Client: My target is the ribosome-associated translation inhibitor RaiA: MQHTDHISGIKINIEAVDITIGDDVKDTIRKVITRLSRFYDRIEWADIYLEDKKEKSTKQKQVSIRLGIPGKDPFASEYGDDFHALLTDVEDKLQKQLERR

My starting antibody Fv is: VH: QITLKESGPTLVKPTQTLTLTCTFSGFSLDESRIEVSWIRQPPGKALEWLASIGWKDITYNNPSLKSRLTVTKDTSKNQVVLTMTNMDPVDTATYYCARSSLPPESDIGFDVWGQGTLVTVSS VL: DIQMTQSPSSLSTSVGDRVTITCRASQGVIDMLAWYQQKPGKAPKLLIYAASRLQSGVASRFSGSGSGTDFTFTISSLQPEDVATYFCQQGFTLPFTFGQGTKLEIK

Predicted structure:
Amino acid sequence: MQHTDHISGIKINIEAVDITIGDDVKDTIRKVITRLSRFYDRIEWADIYLEDKKEKSTKQKQVSIRLGIPGKDPFASEYGDDFHALLTDVEDKLQKQLERR
Amino acid sequence: QITLKESGPTLVKPTQTLTLTCTFSGFSLDESRIEVSWIRQPPGKALEWLASIGWKDITYNNPSLKSRLTVTKDTSKNQVVLTMTNMDPVDTATYYCARSSLPPESDIGFDVWGQGTLVTVSS
Amino acid sequence: DIQMTQSPSSLSTSVGDRVTITCRASQGVIDMLAWYQQKPGKAPKLLIYAASRLQSGVASRFSGSGSGTDFTFTISSLQPEDVATYFCQQGFTLPFTFGQGTKLEIK
Repeated sequence: MQHTDHISGIKINIEAVDITIGDDVKDTIRKVITRLSRFYDRIEWADIYLEDKKEKSTKQKQVSIRLGIPGKDPFASEYGDDFHALLTDVEDKLQKQLERR
Repeated sequence: QITLKESGPTLVKPTQTLTLTCTFSGFSLDESRIEVSWIRQPPGKALEWLASIGWKDITYNNPSLKSRLTVTKDTSKNQVVLTMTNMDPVDTATYYCARSSLPPESDIGFDVWGQGTLVTVSS
Repeated sequence: DIQMTQSPSSLSTSVGDRVTITCRASQGVIDMLAWYQQKPGKAPKLLIYAASRLQSGVASRFSGSGSGTDFTFTISSLQPEDVATYFCQQGFTLPFTFGQGTKLEIK
């Protein structure tokens, strides 16, 4: 499933592989991108990838985010059991990459 | 422990440029998670956010005020400076500086405010 | 811009009463909403952030709830020192915007 959104001029593309994500996960994604945009003002787009491998007993979920900025695109990925926690973990990694710029 | 205080003129004539200084202590704007904002309140009216400045001099201005606003900081003096051009009587307000925390661990909110300074714009 | 609309604009009630103030955003702000208290001649004081989280050092009689567009602020038992104007603020999109306020009086 793909979903396109815009926040503060940032194009947001969400790909949820073989799953449907609820409004609460979409809202968390919006909060993450909003917070990152106040930290770094040259983000042009964000690609968000979510997957849930139901056959696994632990760490079955994955979240990846790639940010479009001038130069090299920051990217982070995490595995775990909760999309909200994963989104926060990925946000922290991306913020640290943006701090180095 | 954390404090902010506004200073500057209390009376400004129309068309003049207002310069206000926010002097703060107990935190640093070198921290990536901290912003200082300017917010004003006309007498008897709602608060209006003007501008914010944070890490690496990243600034955001209220688009309704367009290019009238400039915000700068001097981290060695713990100061943030607001400059607002072409003042008009409708700009009469109490001007505040306030602190907020940024992601990933913070929620949006202005958690510490200065006492405010009333700026009157009149001939 | 996201417009914040508060209700009521003023309220007069008795010590010990439960006070409820509402705030509606013209667009969804998720839970990125704060509540402030402002006493006459004083700077605003943050009471509630993230719609429902109590700021450190704030009395437990204050609470907030809601998400999206509809938010509620509650004082469980009004005290004399709670006479003030209360207002909400969204922090989801720039410009940050504030409600017009609710003036709370005791009578």

Where does it sit?

Consultant: On a largely helical surface, with target Lys31, Arg35, Arg38 and Phe39 in one stretch, Asp92, Gln95 and Glu99 in another, and Asp41 in a loop. Numbering runs sequentially along each chain. The structures and binding effects are all computed, not measured, and may be mistaken.

Client: With that as the baseline, what does heavy-chain Ile108→Thr + light-chain Asp31→Lys + light-chain Gly91→Val do?

Consultant: This design is predicted to bind far worse. In the baseline, light-chain Asp31 forms a salt bridge with target Lys31, while target Arg38 hydrogen-bonds to the light-chain Gly91 backbone and grazes heavy-chain Ile108. Lysine facing lysine could repel, but there is no reliable structure to check.

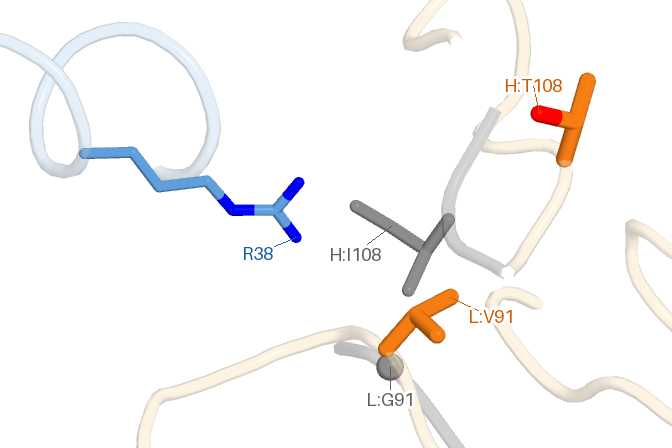
Light-chain Gly91→Val and heavy-chain Ile108→Thr near target Arg38, with old side chains gray, new ones orange and target residues blue. Each close-up shows one of several predicted models, with close polar atoms joined by dashes; the description keeps to bonds found in a majority of the models.

Client: And heavy-chain Lys56→Asp + light-chain Asp31→Gln?

Consultant: The pair is predicted to diminish binding sharply. Heavy-chain Lys56 normally hydrogen-bonds to the backbone of target Arg101, which a short aspartate may not manage, and glutamine has no charge to offer target Lys31. The new contacts are uncertain.

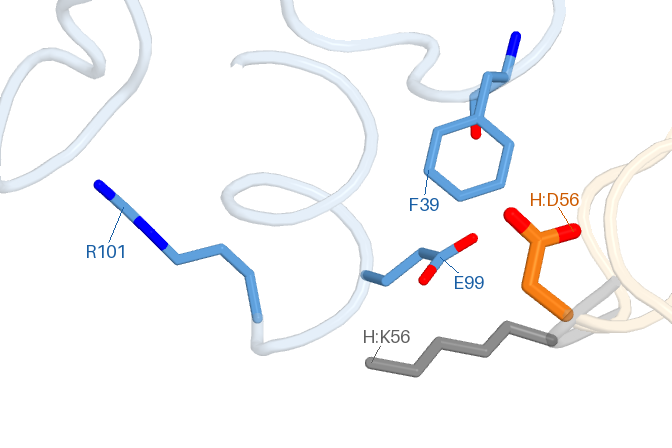
Heavy-chain Lys56→Asp, overlaid on the baseline pose, with target Phe39, Glu99 and Arg101.

Client: What about heavy-chain Lys56→Asn + light-chain Asp31→Leu?

Consultant: It too is predicted to bind much worse, with no dependable placement. Asparagine can donate a hydrogen bond but lacks lysine's reach, and leucine cannot form a salt bridge.

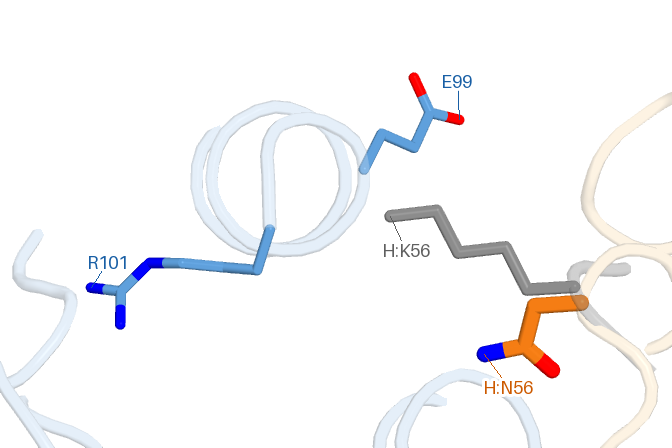
Heavy-chain Lys56→Asn, overlaid on the baseline pose, with target Glu99 and Arg101.

Client: How does light-chain Asp31→Arg + Phe96→Gly fare?

Consultant: Binding is predicted to diminish greatly. Arginine would confront target Lys31 with a like charge, and glycine removes a ring that rests against target Arg38. That is inference, since the modelled complex is unreliable.

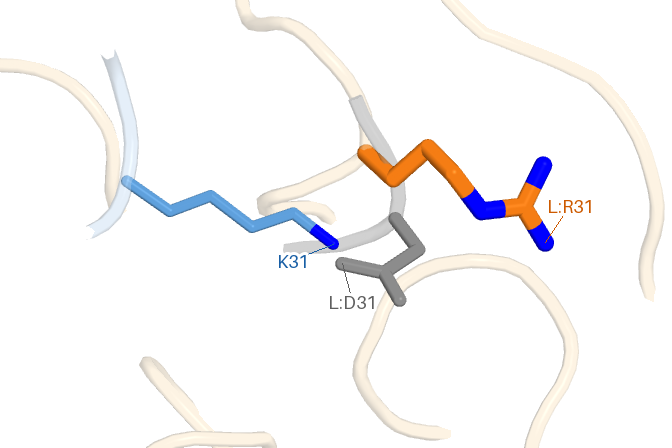
Light-chain Asp31→Arg beside target Lys31.

Client: And heavy-chain Glu35→Gln + light-chain Asp31→Trp?

Consultant: This is predicted to bind far worse, without a trustworthy pose. Heavy-chain Glu35 only brushes target Arg38, whereas tryptophan replaces a salt-bridging acid. Every design so far removes light-chain Asp31, which suggests its charge matters, although none changes it alone.

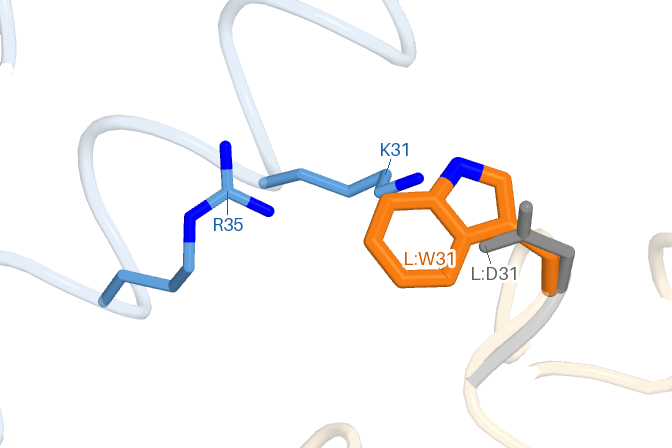
Light-chain Asp31→Trp, overlaid on the baseline pose, with target Lys31 and Arg35.

Client: What of heavy-chain Pro104→His + light-chain Phe92→Trp?

Consultant: These replacements are predicted to diminish binding severely. Light-chain Phe92 lies against target Arg30 and hydrogen-bonds through its backbone to Arg38; heavy-chain Pro104 skims target Asp92 and Gln95. Larger rings may not fit, though no credible structure confirms this.

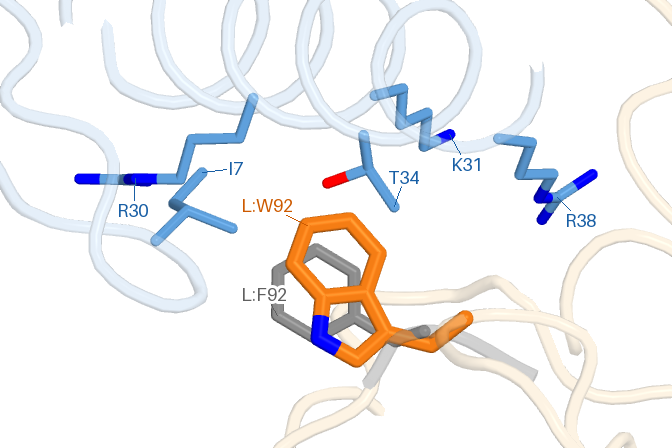
Light-chain Phe92→Trp among target Ile7, Arg30, Lys31, Thr34 and Arg38.

Client: And heavy-chain Arg33→Met + Leu102→Val + Pro104→Glu?

Consultant: The design is predicted to bind much worse, and its placement is unclear. The original residues make only glancing contact, leucine with target Arg38 and the others with target Asp92 and Gln95, so the contacts don't explain the loss.

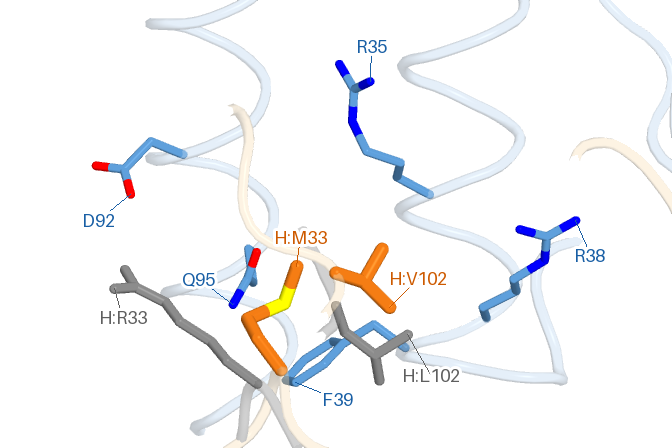
Heavy-chain Arg33→Met and Leu102→Val, overlaid on the baseline pose, with target Arg35, Arg38, Phe39, Asp92 and Gln95.

Client: What happens with heavy-chain Trp55→Arg + light-chain Thr93→Leu?

Consultant: It is predicted to bind better and becomes the baseline. Tryptophan rests on target Phe39 and Glu99; arginine keeps the Phe39 contact and hydrogen-bonds to the target backbone at Phe39 and Leu98. Light-chain position 93 shifts from grazing target Arg38 to grazing Ile7 and Ser8, while heavy-chain Pro103 loses its packing against target Arg35. The new bonds may help, but neither replacement is isolated.

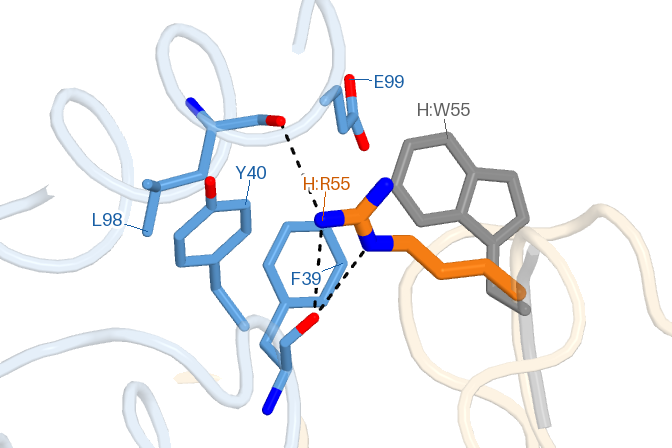
Heavy-chain Trp55→Arg with target Phe39, Tyr40, Leu98 and Glu99.

Client: From there, heavy-chain Arg55→Trp + Tyr60→His?

Consultant: Together they are predicted to boost binding, giving a new baseline that retains light-chain Leu93. Tryptophan returns to target Phe39 and Glu99. Histidine keeps tyrosine's packing and hydrogen bond to the backbone at target Arg38, but drops the Ser37 and Asp41 contacts. Those changes don't readily explain the gain.

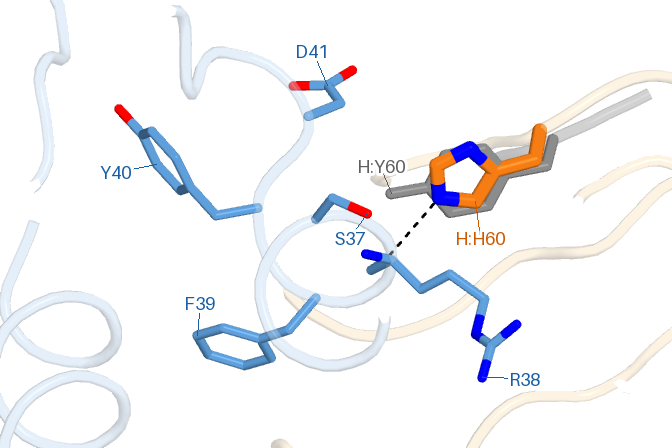
Heavy-chain Tyr60→His alongside target Ser37 through Asp41.

Client: And light-chain Ile30→Leu + Gly91→Ser?

Consultant: That design is predicted to bind far worse. Leucine still meets target Asp27 and Lys31 and adds Arg30, while serine preserves the backbone bond to target Arg38. Heavy-chain His60 loses its packing against that arginine, hinting at a disturbed fit, but little else accounts for so large a drop.

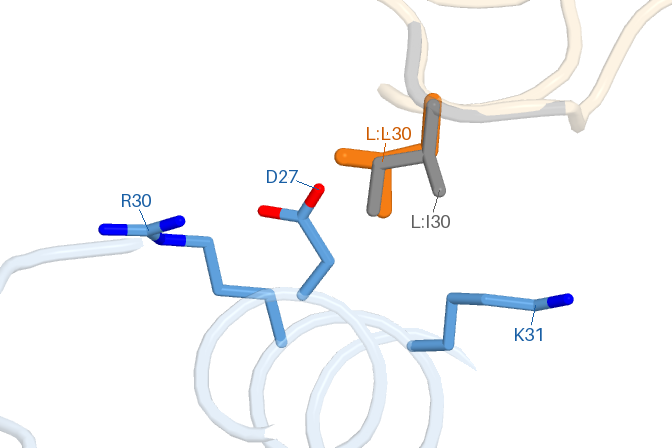
Light-chain Ile30→Leu with target Asp27, Arg30 and Lys31.

Client: What about heavy-chain Arg33→Thr + Trp55→Tyr + Lys56→Asp?

Consultant: They are predicted to diminish binding steeply, leaving no reliable pose. In this baseline, heavy-chain Arg33 forms a salt bridge with target Asp92, the tryptophan covers target Phe39 and Glu99, and the lysine engages target Arg101. Removing positive charges and adding an acid probably suits this acidic patch poorly.

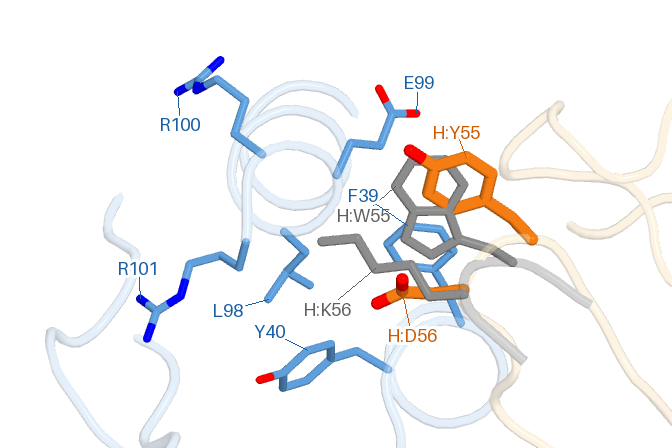
Heavy-chain Trp55→Tyr and Lys56→Asp, overlaid on the baseline pose, with target Phe39, Tyr40 and Leu98 through Arg101.

Client: And heavy-chain Trp55→Met + Ile58→His + Pro103→Glu?

Consultant: This design is predicted to bind better and takes over as the baseline. Where isoleucine simply leans on target Asp41, histidine also hydrogen-bonds to it and reaches Tyr40. Methionine keeps only the target Glu99 contact, and glutamate, like proline, stays peripheral near target Arg35. Elsewhere, heavy-chain Arg33 replaces heavy-chain Ser32 at target Phe39 and Glu99, forming a salt bridge with the latter, and the heavy-chain Thr59 backbone bonds to target Asp41. The gain may reflect this whole rearrangement.

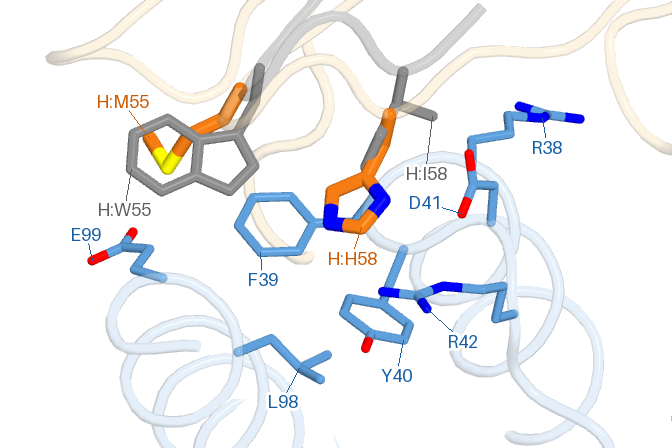
Heavy-chain Ile58→His and Trp55→Met with target Arg38 through Arg42, Leu98 and Glu99.

Client: How about heavy-chain Arg33→His + heavy-chain His58→Tyr + light-chain Met32→Glu?

Consultant: Binding is predicted to diminish greatly. Heavy-chain His33 hydrogen-bonds to target Gln95 and Glu99 but lacks arginine's salt bridges to Asp92 and Glu99. Tyrosine keeps target Tyr40 and loses Asp41. Glutamate trades methionine's contact with target Thr34 for a salt bridge to Arg35. Backbone-mediated bonds with target Ser37, Arg38 and Asp41 also vanish, so the losses apparently outweigh the additions.

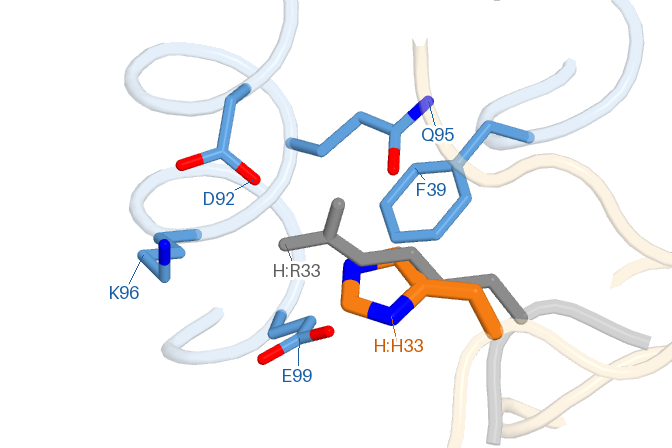
Heavy-chain Arg33→His with target Phe39, Asp92, Gln95, Lys96 and Glu99.

Client: And heavy-chain His58→Ile + light-chain Gly91→Ala?

Consultant: It is predicted to bind about as well, so the baseline stays. Isoleucine still touches target Asp41 but gives up the hydrogen bond and the Tyr40 contact; alanine loses glycine's backbone bond to target Arg38. Those bonds therefore seem dispensable here, which cautions against crediting heavy-chain His58 alone for the earlier gain.

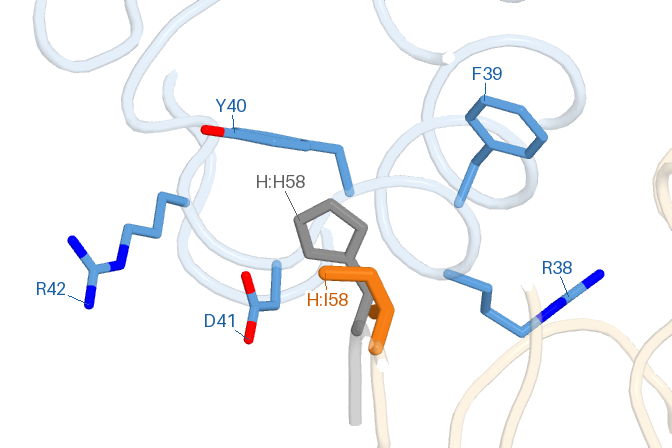
Heavy-chain His58→Ile beside target Arg38 through Arg42.

Client: What does heavy-chain Glu35→Leu + light-chain Phe96→Asp do?

Consultant: Predicted binding is essentially unchanged, and the baseline holds. Aspartate replaces ring packing against target Arg38 with a salt bridge, while leucine, like glutamate, hardly reaches that residue. Heavy-chain Arg33 swaps its bridge with target Glu99 for one with Glu91, and loses its Phe39 packing and Gln95 bond. These exchanges may cancel out.

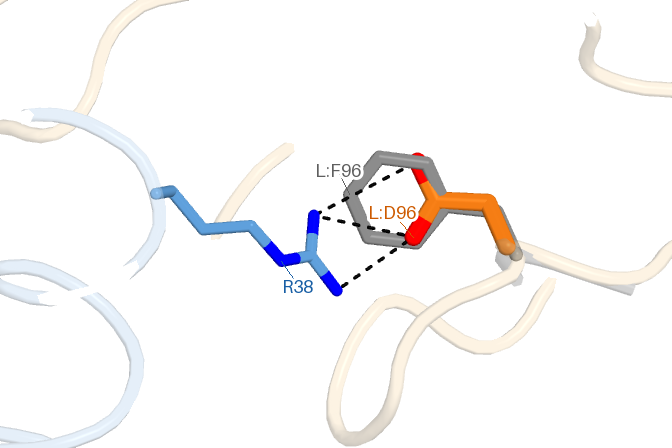
Light-chain Phe96→Asp beside target Arg38.

Client: Which design comes out best overall?

Consultant: The one carrying heavy-chain Trp55→Met + Ile58→His + Tyr60→His + Pro103→Glu and light-chain Thr93→Leu. It is predicted to bind far better than the start, with a confidently modelled interface: VH: QITLKESGPTLVKPTQTLTLTCTFSGFSLDESRIEVSWIRQPPGKALEWLASIGMKDHTHNNPSLKSRLTVTKDTSKNQVVLTMTNMDPVDTATYYCARSSLEPESDIGFDVWGQGTLVTVSS VL: DIQMTQSPSSLSTSVGDRVTITCRASQGVIDMLAWYQQKPGKAPKLLIYAASRLQSGVASRFSGSGSGTDFTFTISSLQPEDVATYFCQQGFLLPFTFGQGTKLEIK

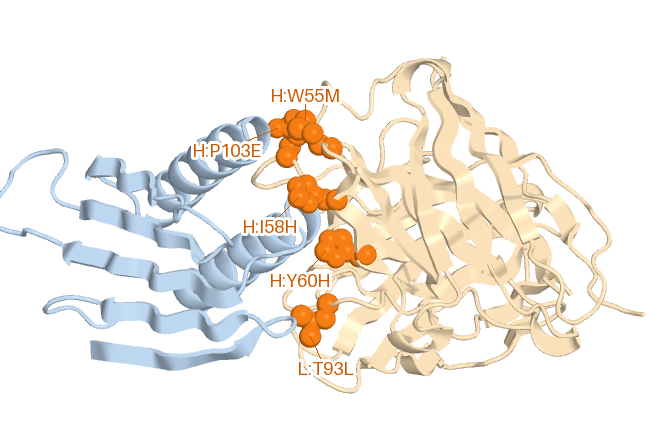
The whole final complex, with the target pale blue, the binder pale orange and side chains that differ from the start as orange spheres.

Client: So what does this target want from a binder?

Consultant: The predictions favor matched charges. The target's basic helix takes acids: light-chain Asp31 for target Lys31, and heavy-chain Asp107 for target Arg35. Its acidic Asp92 and Glu99 take the long, positive heavy-chain Arg33, with heavy-chain Lys56 reaching the target backbone nearby.

They also favor surrounding target Arg38 with heavy-chain His60 and Leu102 and light-chain Leu94 and Phe96, though aspartate appears tolerable at that last position. Hydrophobic light-chain Ile30, Met32 and Phe92 cover the basic helix. Heavy-chain positions 55 and 58 look more permissive, accepting methionine, tryptophan or arginine at the former and histidine or isoleucine at the latter.

The predictions disfavor designs that remove the charge of light-chain Asp31 or heavy-chain Arg33 or Lys56, replace heavy-chain Pro104, or enlarge light-chain position 91 beyond alanine. Because the replacements come in groups, each of these preferences remains an inference.